The target is the surface glycoprotein CD59 homolog from Saimiriine herpesvirus 2: LQCYNCSHSTMQCTTSTSCTSNLDSCLIAKAGSGVYYRCWKFDDCSFKRISNQLSETQLKYHCCKKNLCNVNKGIEN

The starting binder is an antibody Fv: VH: QVQLVQSGAEVKKPGASVKVSCKASGYTFTDHAMHWVRQAPGQGLEWMGRILPYDGVTKYAPRLQDRVTMTRDTSTSTVYMELSSLRSEDTAVYYCARQVYIGGLGMDYWGQGTTVTVSS VL: DVVMTQSPLSLPVTLGQPASISCKSSQSFVDKEALLFFNWFQQRPGQSPRRLIYEASNRASGVPDRFSGSGSGTDFTLKISRVEAEDVGVYYCMQANQFPPTFGQGTRLEIK

Backbone model:
Amino acid sequence: LQCYNCSHSTMQCTTSTSCTSNLDSCLIAKAGSGVYYRCWKFDDCSFKRISNQLSETQLKYHCCKKNLCNVNKGIEN
Amino acid sequence: QVQLVQSGAEVKKPGASVKVSCKASGYTFTDHAMHWVRQAPGQGLEWMGRILPYDGVTKYAPRLQDRVTMTRDTSTSTVYMELSSLRSEDTAVYYCARQVYIGGLGMDYWGQGTTVTVSS
Amino acid sequence: DVVMTQSPLSLPVTLGQPASISCKSSQSFVDKEALLFFNWFQQRPGQSPRRLIYEASNRASGVPDRFSGSGSGTDFTLKISRVEAEDVGVYYCMQANQFPPTFGQGTRLEIK
Repeated sequence: LQCYNCSHSTMQCTTSTSCTSNLDSCLIAKAGSGVYYRCWKFDDCSFKRISNQLSETQLKYHCCKKNLCNVNKGIEN
Repeated sequence: QVQLVQSGAEVKKPGASVKVSCKASGYTFTDHAMHWVRQAPGQGLEWMGRILPYDGVTKYAPRLQDRVTMTRDTSTSTVYMELSSLRSEDTAVYYCARQVYIGGLGMDYWGQGTTVTVSS
Repeated sequence: DVVMTQSPLSLPVTLGQPASISCKSSQSFVDKEALLFFNWFQQRPGQSPRRLIYEASNRASGVPDRFSGSGSGTDFTLKISRVEAEDVGVYYCMQANQFPPTFGQGTRLEIK
């Protein structure tokens, strides 16, 4: 699986990576002025787990299972 | 067993900088945020900031953001906190603290503390 | 910043008796998810802090069941049902719901 993987401060992400086999989804999470793009475990796609792992308390997020699907476009929980 | 081992005590003059290290072991270093919290003598706890060791992304307390820098070295499982332009009120014990993976934004394991004394 | 006000600041207790520590926030935590970011810590003399309670009411691993946490909105309470000698130390509440995370000023528990 290929996902976008960028620093929190990036509004658009063009850097991608191949996920390790235990990371079966792509994450996009918006927190304040920044956006997180990561490979992610789909079972961890919840507010509680994303909030803890990113150390963010105010966020909107989306997980998806297609290559490069974690795009910054109108995400809702 | 999770361990956080911090560097030794420091004595500094006003205007200098200090860099404290925190070496982690016993867990996957990149899975947990690392926080820094300080405690002035006889006072309570003050949150300074945190770093995500996964990619080095930081958030700092607004009062300190102009003077604090946090970094990490994934090859040694070590985080660093540097505080510049030191003042006497920066005299404190500085703790690193690991954030839980799940179960709130709590700090479950703490380093032994590093005493930084700023004296003129 | 959210101010967390603890009372009492000094709590002398007779061994075996209950103790109660209050923590009041300057802002209300009305959303259910806000409680996820409320913690209690214990700092024994000469030691680093340790986590006692997370998510306002859940005991951390290794914490005796004589410790309990409760509360919502602006009012939070840590209770110790039967104080033991090892419970001496300073207790801090912490919120992380609103950035930056902030601690209460601490409650010093002592055996009288």

The site centres on a helix spanning Phe47 to Leu54, the loop from Ser55 to Gln58, and nearby Asp44. It extends to strand residues Tyr36, Arg38 and Trp40 and the loop from Asn5 to His8. Binder residues carry H: (heavy) or L: (light), target residues have no prefix, and numbering runs sequentially along each chain. The structures and binding changes here are a computational model's predictions, not observations.

## H:Val100Leu

H:Val100, in CDR-H3, only grazes Asn52. Is H:Val100Leu harmful or helpful? Neither, the model suggests, so the starting design remains the current lead. Leucine also just brushes Asn52, and its extra carbon probably finds little to hold.

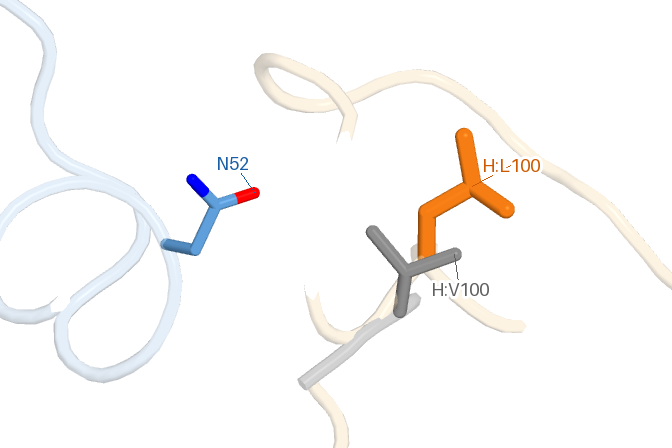
H:Val100Leu beside Asn52, with the old side chain gray, the new one orange and the target blue. The close-ups each come from a single predicted structure, whose polar contacts are dashed; the text follows the consensus of the predictions, so the two can differ.

## H:Tyr101Lys

Next door, H:Tyr101 lies against Gln53 and hydrogen-bonds to it. How does H:Tyr101Lys change predicted affinity? It leaves it about the same, and tyrosine stays. Lysine scarcely reaches Lys48 and Asn52, which suggests that the Gln53 contact contributes little in this setting.

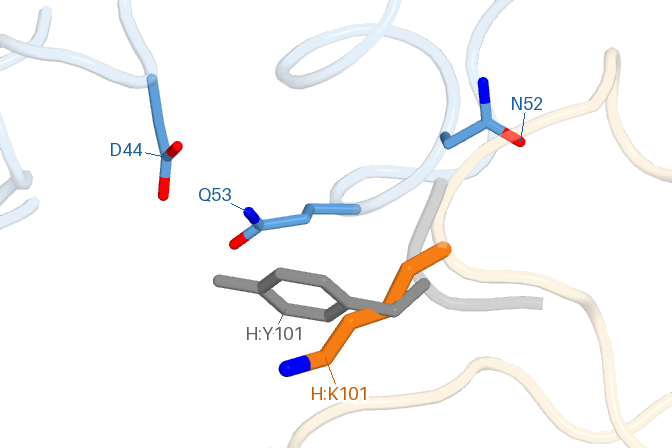
H:Tyr101Lys with Asp44, Asn52 and Gln53.

## H:Leu52Ile

H:Leu52, in CDR-H2, rests on Leu54. Does H:Leu52Ile make the antibody bind better? No, it is predicted to bind worse, and leucine stays. Isoleucine touches both Leu54 and Ser55, while H:Val57 loses His8. Branching nearer the backbone may unsettle the loop's fit.

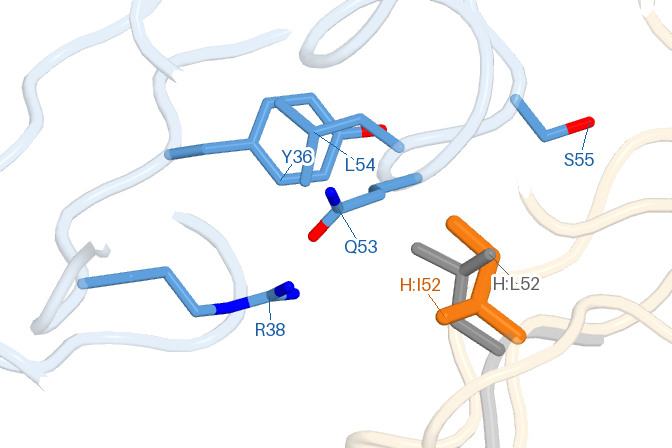
H:Leu52Ile among Tyr36, Arg38, Leu54 and Ser55.

## L:Asn97Leu

L:Asn97, in CDR-L3, hydrogen-bonds to Thr57 through its backbone. If the L:Asn97Leu variant were built, would it beat the current lead? Probably not; it falls short in the model and is dropped. The backbone bond survives, but L:Glu33 and L:Leu36 come away from Phe47, and H:Ile102 from Arg49, so the cost may be indirect.

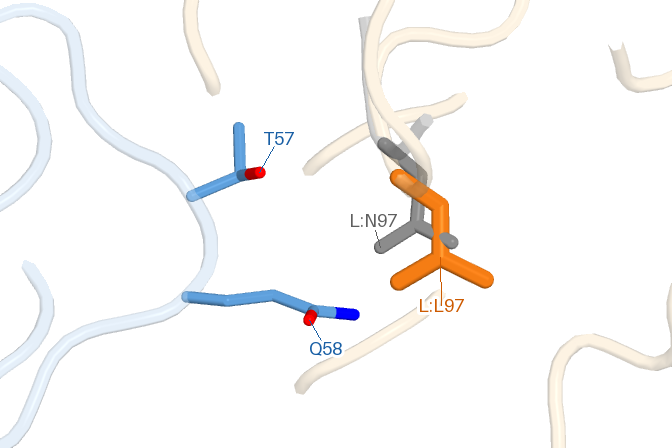
L:Asn97Leu beside Thr57 and Gln58.

## H:Asp55Gln

H:Asp55, in CDR-H2, forms a salt bridge with Arg38. Does H:Asp55Gln help or harm? It harms predicted binding, so aspartate remains. Glutamine hydrogen-bonds to Asn5 and the backbones of Cys6 and Tyr37, and leans on Ser7 and Arg38. These neutral contacts apparently cannot repay the lost charge pair, along with the bonds H:Arg50 loses to Ser55.

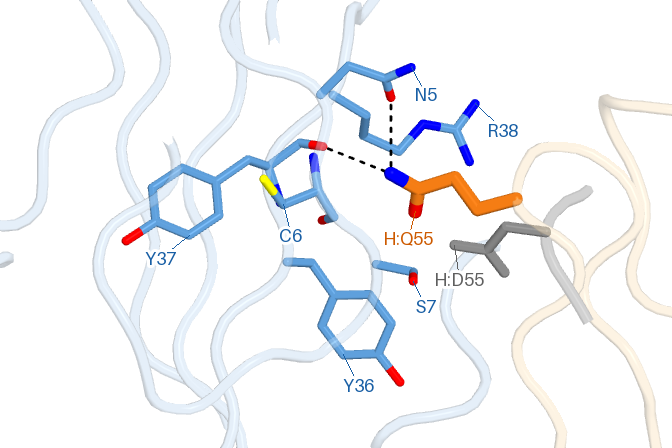
H:Asp55Gln with Asn5, Cys6, Ser7, Tyr37 and Arg38.

## H:Leu105Tyr

H:Leu105, in CDR-H3, sits against Asn52, Ser55 and Thr57. What does H:Leu105Tyr do to affinity? It is predicted to raise it, and this variant becomes the current lead. Tyrosine keeps touching Ser55 and Thr57 and adds a hydrogen bond to Ser55. This polar patch may prefer a partly polar side chain to pure hydrocarbon.

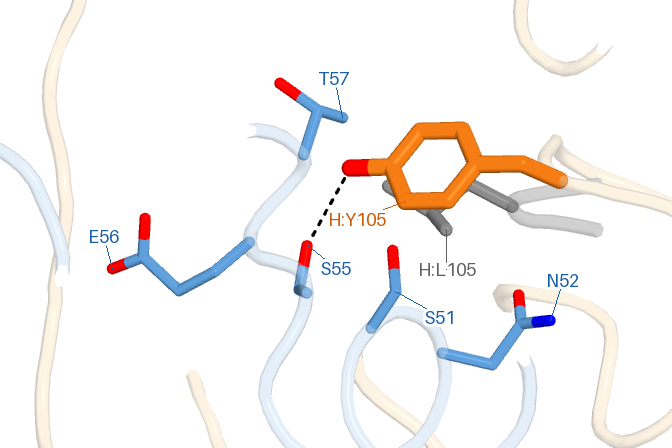
H:Leu105Tyr with Asn52, Ser55 and Thr57.

## H:Tyr105Thr

H:Tyr105 now covers Ser55 and Thr57. Does shrinking it with H:Tyr105Thr improve binding? Yes, predicted binding rises slightly, and threonine is carried forward. It touches Lys48 instead, while two contacts lost with tyrosine return: H:Ile102 against Arg49, and the L:Asn97 backbone bond to Thr57. A small polar residue perhaps lets its neighbours settle more comfortably.

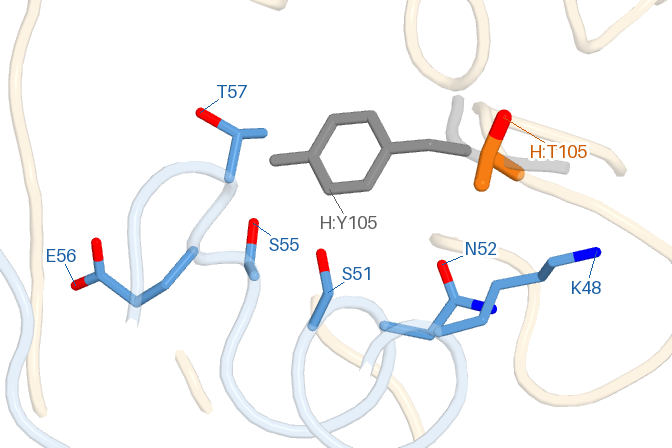
H:Tyr105Thr with Lys48, Asn52, Ser55 and Thr57.

## H:Ile102Phe

H:Ile102, also in CDR-H3, leans on Arg49. Would an H:Ile102Phe variant outdo the current lead? Probably not; they are computed to be about even, so isoleucine stays. The ring lies against Arg49 too, and although H:Tyr101 gains contact with Asp44 and Arg49, aromatic bulk alone seems to offer little.

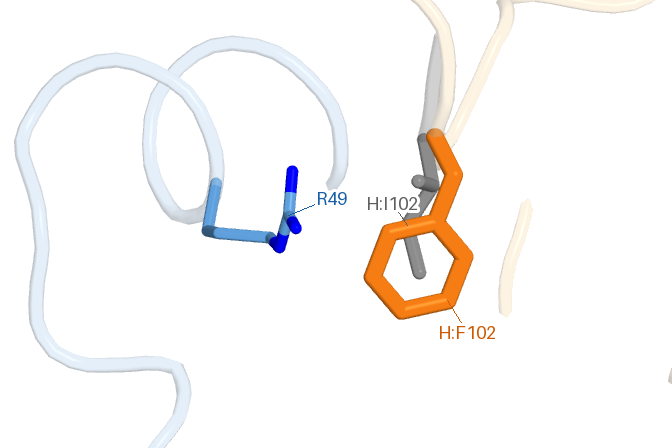
H:Ile102Phe beside Arg49.

## H:Ile102Tyr

Take the same isoleucine against Arg49. Is H:Ile102Tyr harmful or helpful? Helpful, by prediction, and it joins the current lead. Tyrosine keeps the Arg49 contact and hydrogen-bonds to Asp44. Since phenylalanine supplies the same ring without a gain, the hydroxyl reaching that carboxylate is the likely difference.

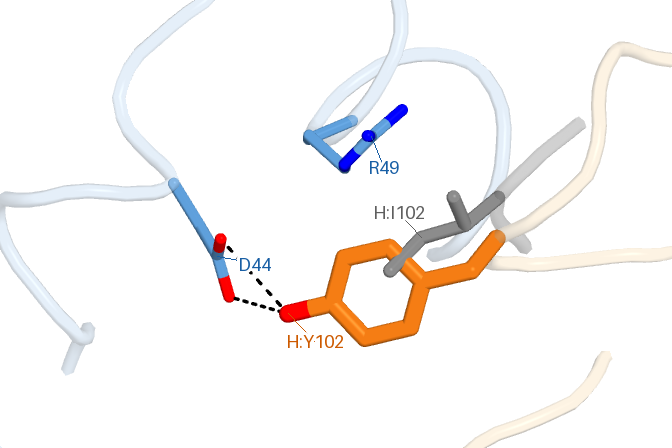
H:Ile102Tyr with Asp44 and Arg49.

## L:Asn97Leu in a new setting

With CDR-H3 altered, the L:Asn97 backbone bonds to both Thr57 and Gln58. How does L:Asn97Leu change affinity now? It is expected to lower it, and asparagine is kept. Leucine loses both bonds and hardly meets either residue. Taken together, the two tests suggest that asparagine helps position the light-chain loops, even though its bonds to the target use the backbone.

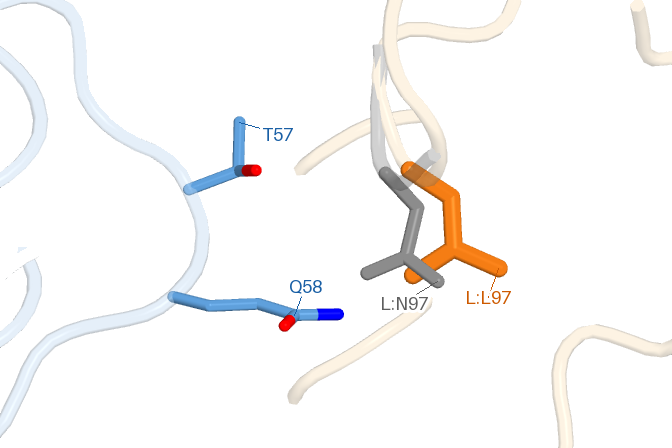
L:Asn97Leu with Thr57 and Gln58.

## L:Phe37Asn

L:Phe37, in CDR-L1, presses against Phe47 and Thr57. Does L:Phe37Asn give a better binder? No, modelled binding is far worse, and phenylalanine stays. Asparagine loses Phe47 and only skims Thr57. A short amide probably cannot replace a broad ring against this hydrophobic surface.

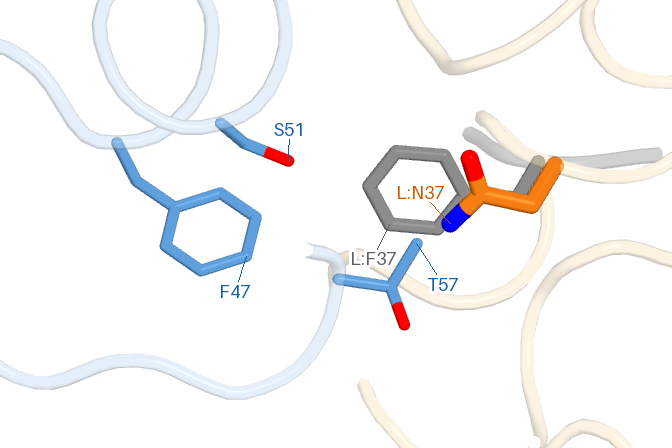
L:Phe37Asn with Phe47, Ser51 and Thr57.

## H:Gln99Ser

H:Gln99, in CDR-H3, fits against Asn52 and Ser55 and hydrogen-bonds to the latter. If built, would H:Gln99Ser beat the current lead? Probably not; it is predicted to fall far short and is set aside. Serine makes only faint contact with Asn52, and H:Arg50 also loses its bond to Ser55. Serine seems too short to reach across.

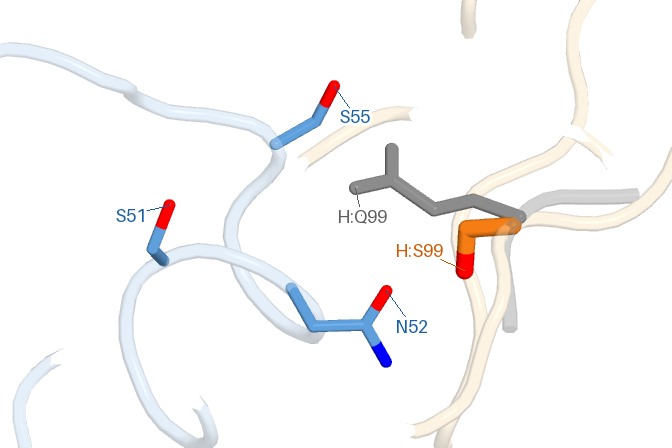
H:Gln99Ser with Ser51, Asn52 and Ser55.

## H:Tyr101Glu

H:Tyr101 now hydrogen-bonds to Asp44, lies along Arg49 and Gln53, and bonds to Asn52 through its backbone. Does H:Tyr101Glu help or harm? It harms predicted binding greatly, so tyrosine remains. Glutamate keeps the backbone bond and forms a salt bridge with Arg49, but gives up Asp44 and Gln53, while H:Tyr102 loses Arg49. A negative charge near Asp44 may add to the cost. Lysine's tolerance here could reflect its opposite charge, or the lighter duties of this position in the starting design.

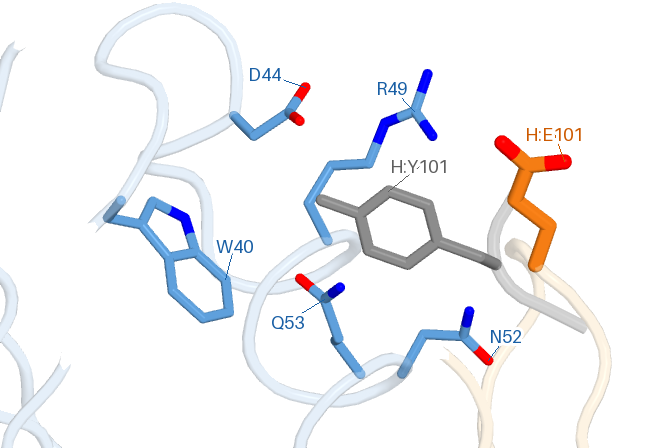
H:Tyr101Glu with Asp44, Arg49, Asn52 and Gln53.

## H:Gln99Asn

Return to H:Gln99, against Asn52 and Ser55. How does H:Gln99Asn, the same amide one carbon shorter, change affinity? The model lowers it, and glutamine stays. Asparagine bonds to the backbone of Asn52 but misses Ser55. As with serine, reach appears to matter.

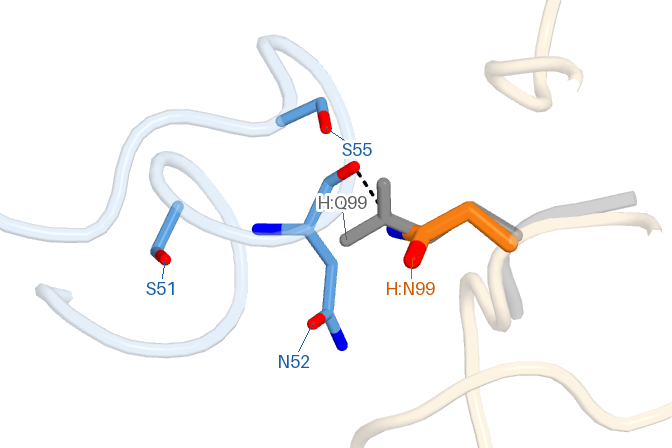
H:Gln99Asn with Ser51, Asn52 and Ser55.

## H:Asp31Leu

H:Asp31, in CDR-H1, has only a glancing contact with Gln53. Does H:Asp31Leu strengthen binding? Apparently not; predicted binding is probably worse, and aspartate is kept. Leucine makes equally little contact, so the interface offers no clear explanation.

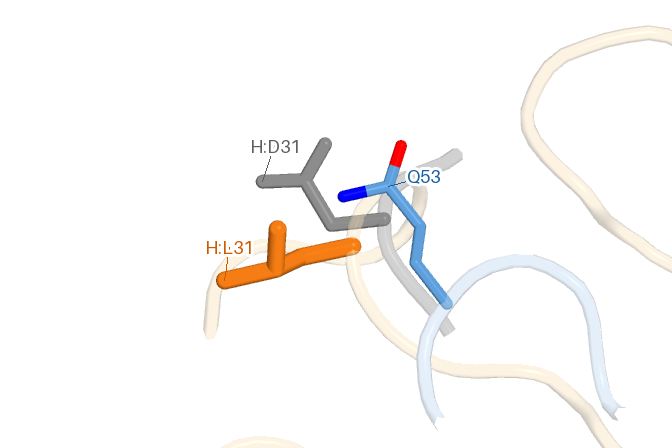
H:Asp31Leu beside Gln53.

## H:Tyr54Asn

H:Tyr54, in CDR-H2, hydrogen-bonds to Asn5 and rests on Arg38. Would an H:Tyr54Asn variant surpass the current lead? Probably not; it trails far behind in the model and is discarded. Asparagine makes no lasting contact with the target, presumably because it lacks both the ring's surface and the hydroxyl's reach.

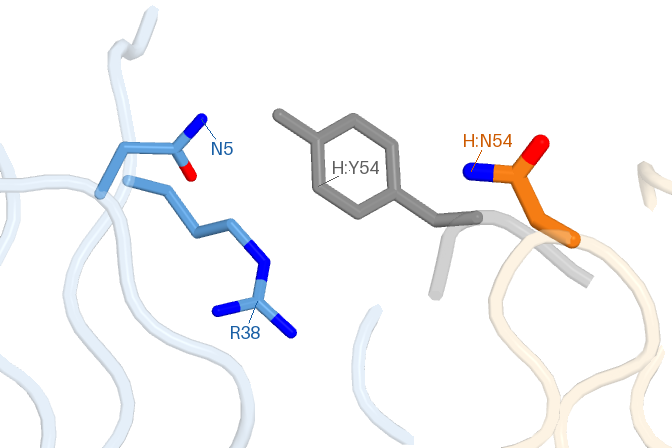
H:Tyr54Asn with Asn5 and Arg38.

## H:Tyr54Asp

H:Tyr54Asp puts a negative charge where that tyrosine meets Asn5 and the positive Arg38. Is this substitution harmful or helpful? Very harmful, the prediction says, and tyrosine stays. The model cannot place this variant reliably on the target, so its contacts cannot be interpreted. Charge does not seem to make up for the missing ring.

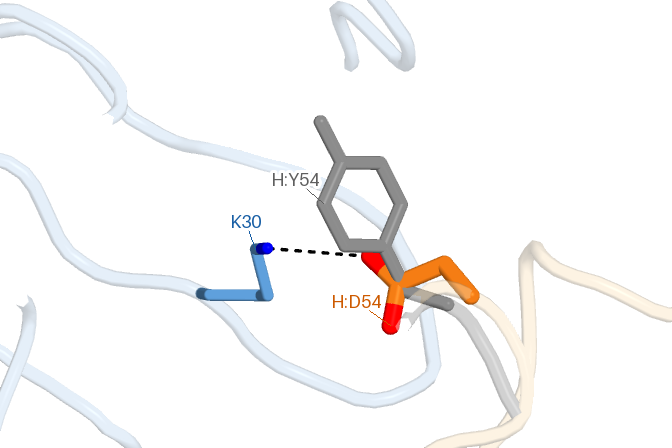
H:Tyr54Asp with Lys30, the previous binder superimposed on the new pose.

## What the target wants

The best design carries H:Ile102Tyr/H:Leu105Thr: VH: QVQLVQSGAEVKKPGASVKVSCKASGYTFTDHAMHWVRQAPGQGLEWMGRILPYDGVTKYAPRLQDRVTMTRDTSTSTVYMELSSLRSEDTAVYYCARQVYYGGTGMDYWGQGTTVTVSS VL: DVVMTQSPLSLPVTLGQPASISCKSSQSFVDKEALLFFNWFQQRPGQSPRRLIYEASNRASGVPDRFSGSGSGTDFTLKISRVEAEDVGVYYCMQANQFPPTFGQGTRLEIK

It is predicted to bind far better than the starting design, with moderate confidence in the modelled interface.

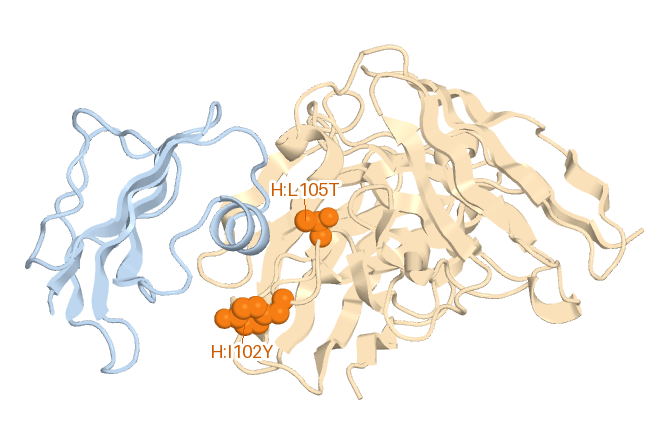
The final complex, with the target pale blue, the binder pale orange and the side chains from H:Ile102Tyr/H:Leu105Thr as orange spheres.

Along the helix, the predictions favor H:Tyr101 and H:Tyr102, which combine contact with Arg49 and hydrogen bonds to Asp44. They also favor the long amide of H:Gln99 reaching Ser55, and small, polar H:Thr105 beside Lys48, with tyrosine a close second there. On the flanks, they favor aromatic rings, L:Phe37 against Phe47 and H:Tyr54 against Arg38, together with acidic H:Asp55 and unchanged H:Leu52 and L:Asn97. Salt bridges from H:Arg50 and H:Lys59 to Glu56, and from L:Glu55 to Lys48, complete the modelled interface, though no variant tests them.

The predictions weigh most heavily against replacing the flanking rings with short polar side chains, cutting H:Gln99 back to serine, or turning H:Tyr101 into glutamate. They also disfavor trading the Arg38 salt bridge for neutral hydrogen bonds, since a new contact may be worth less than the one it displaces.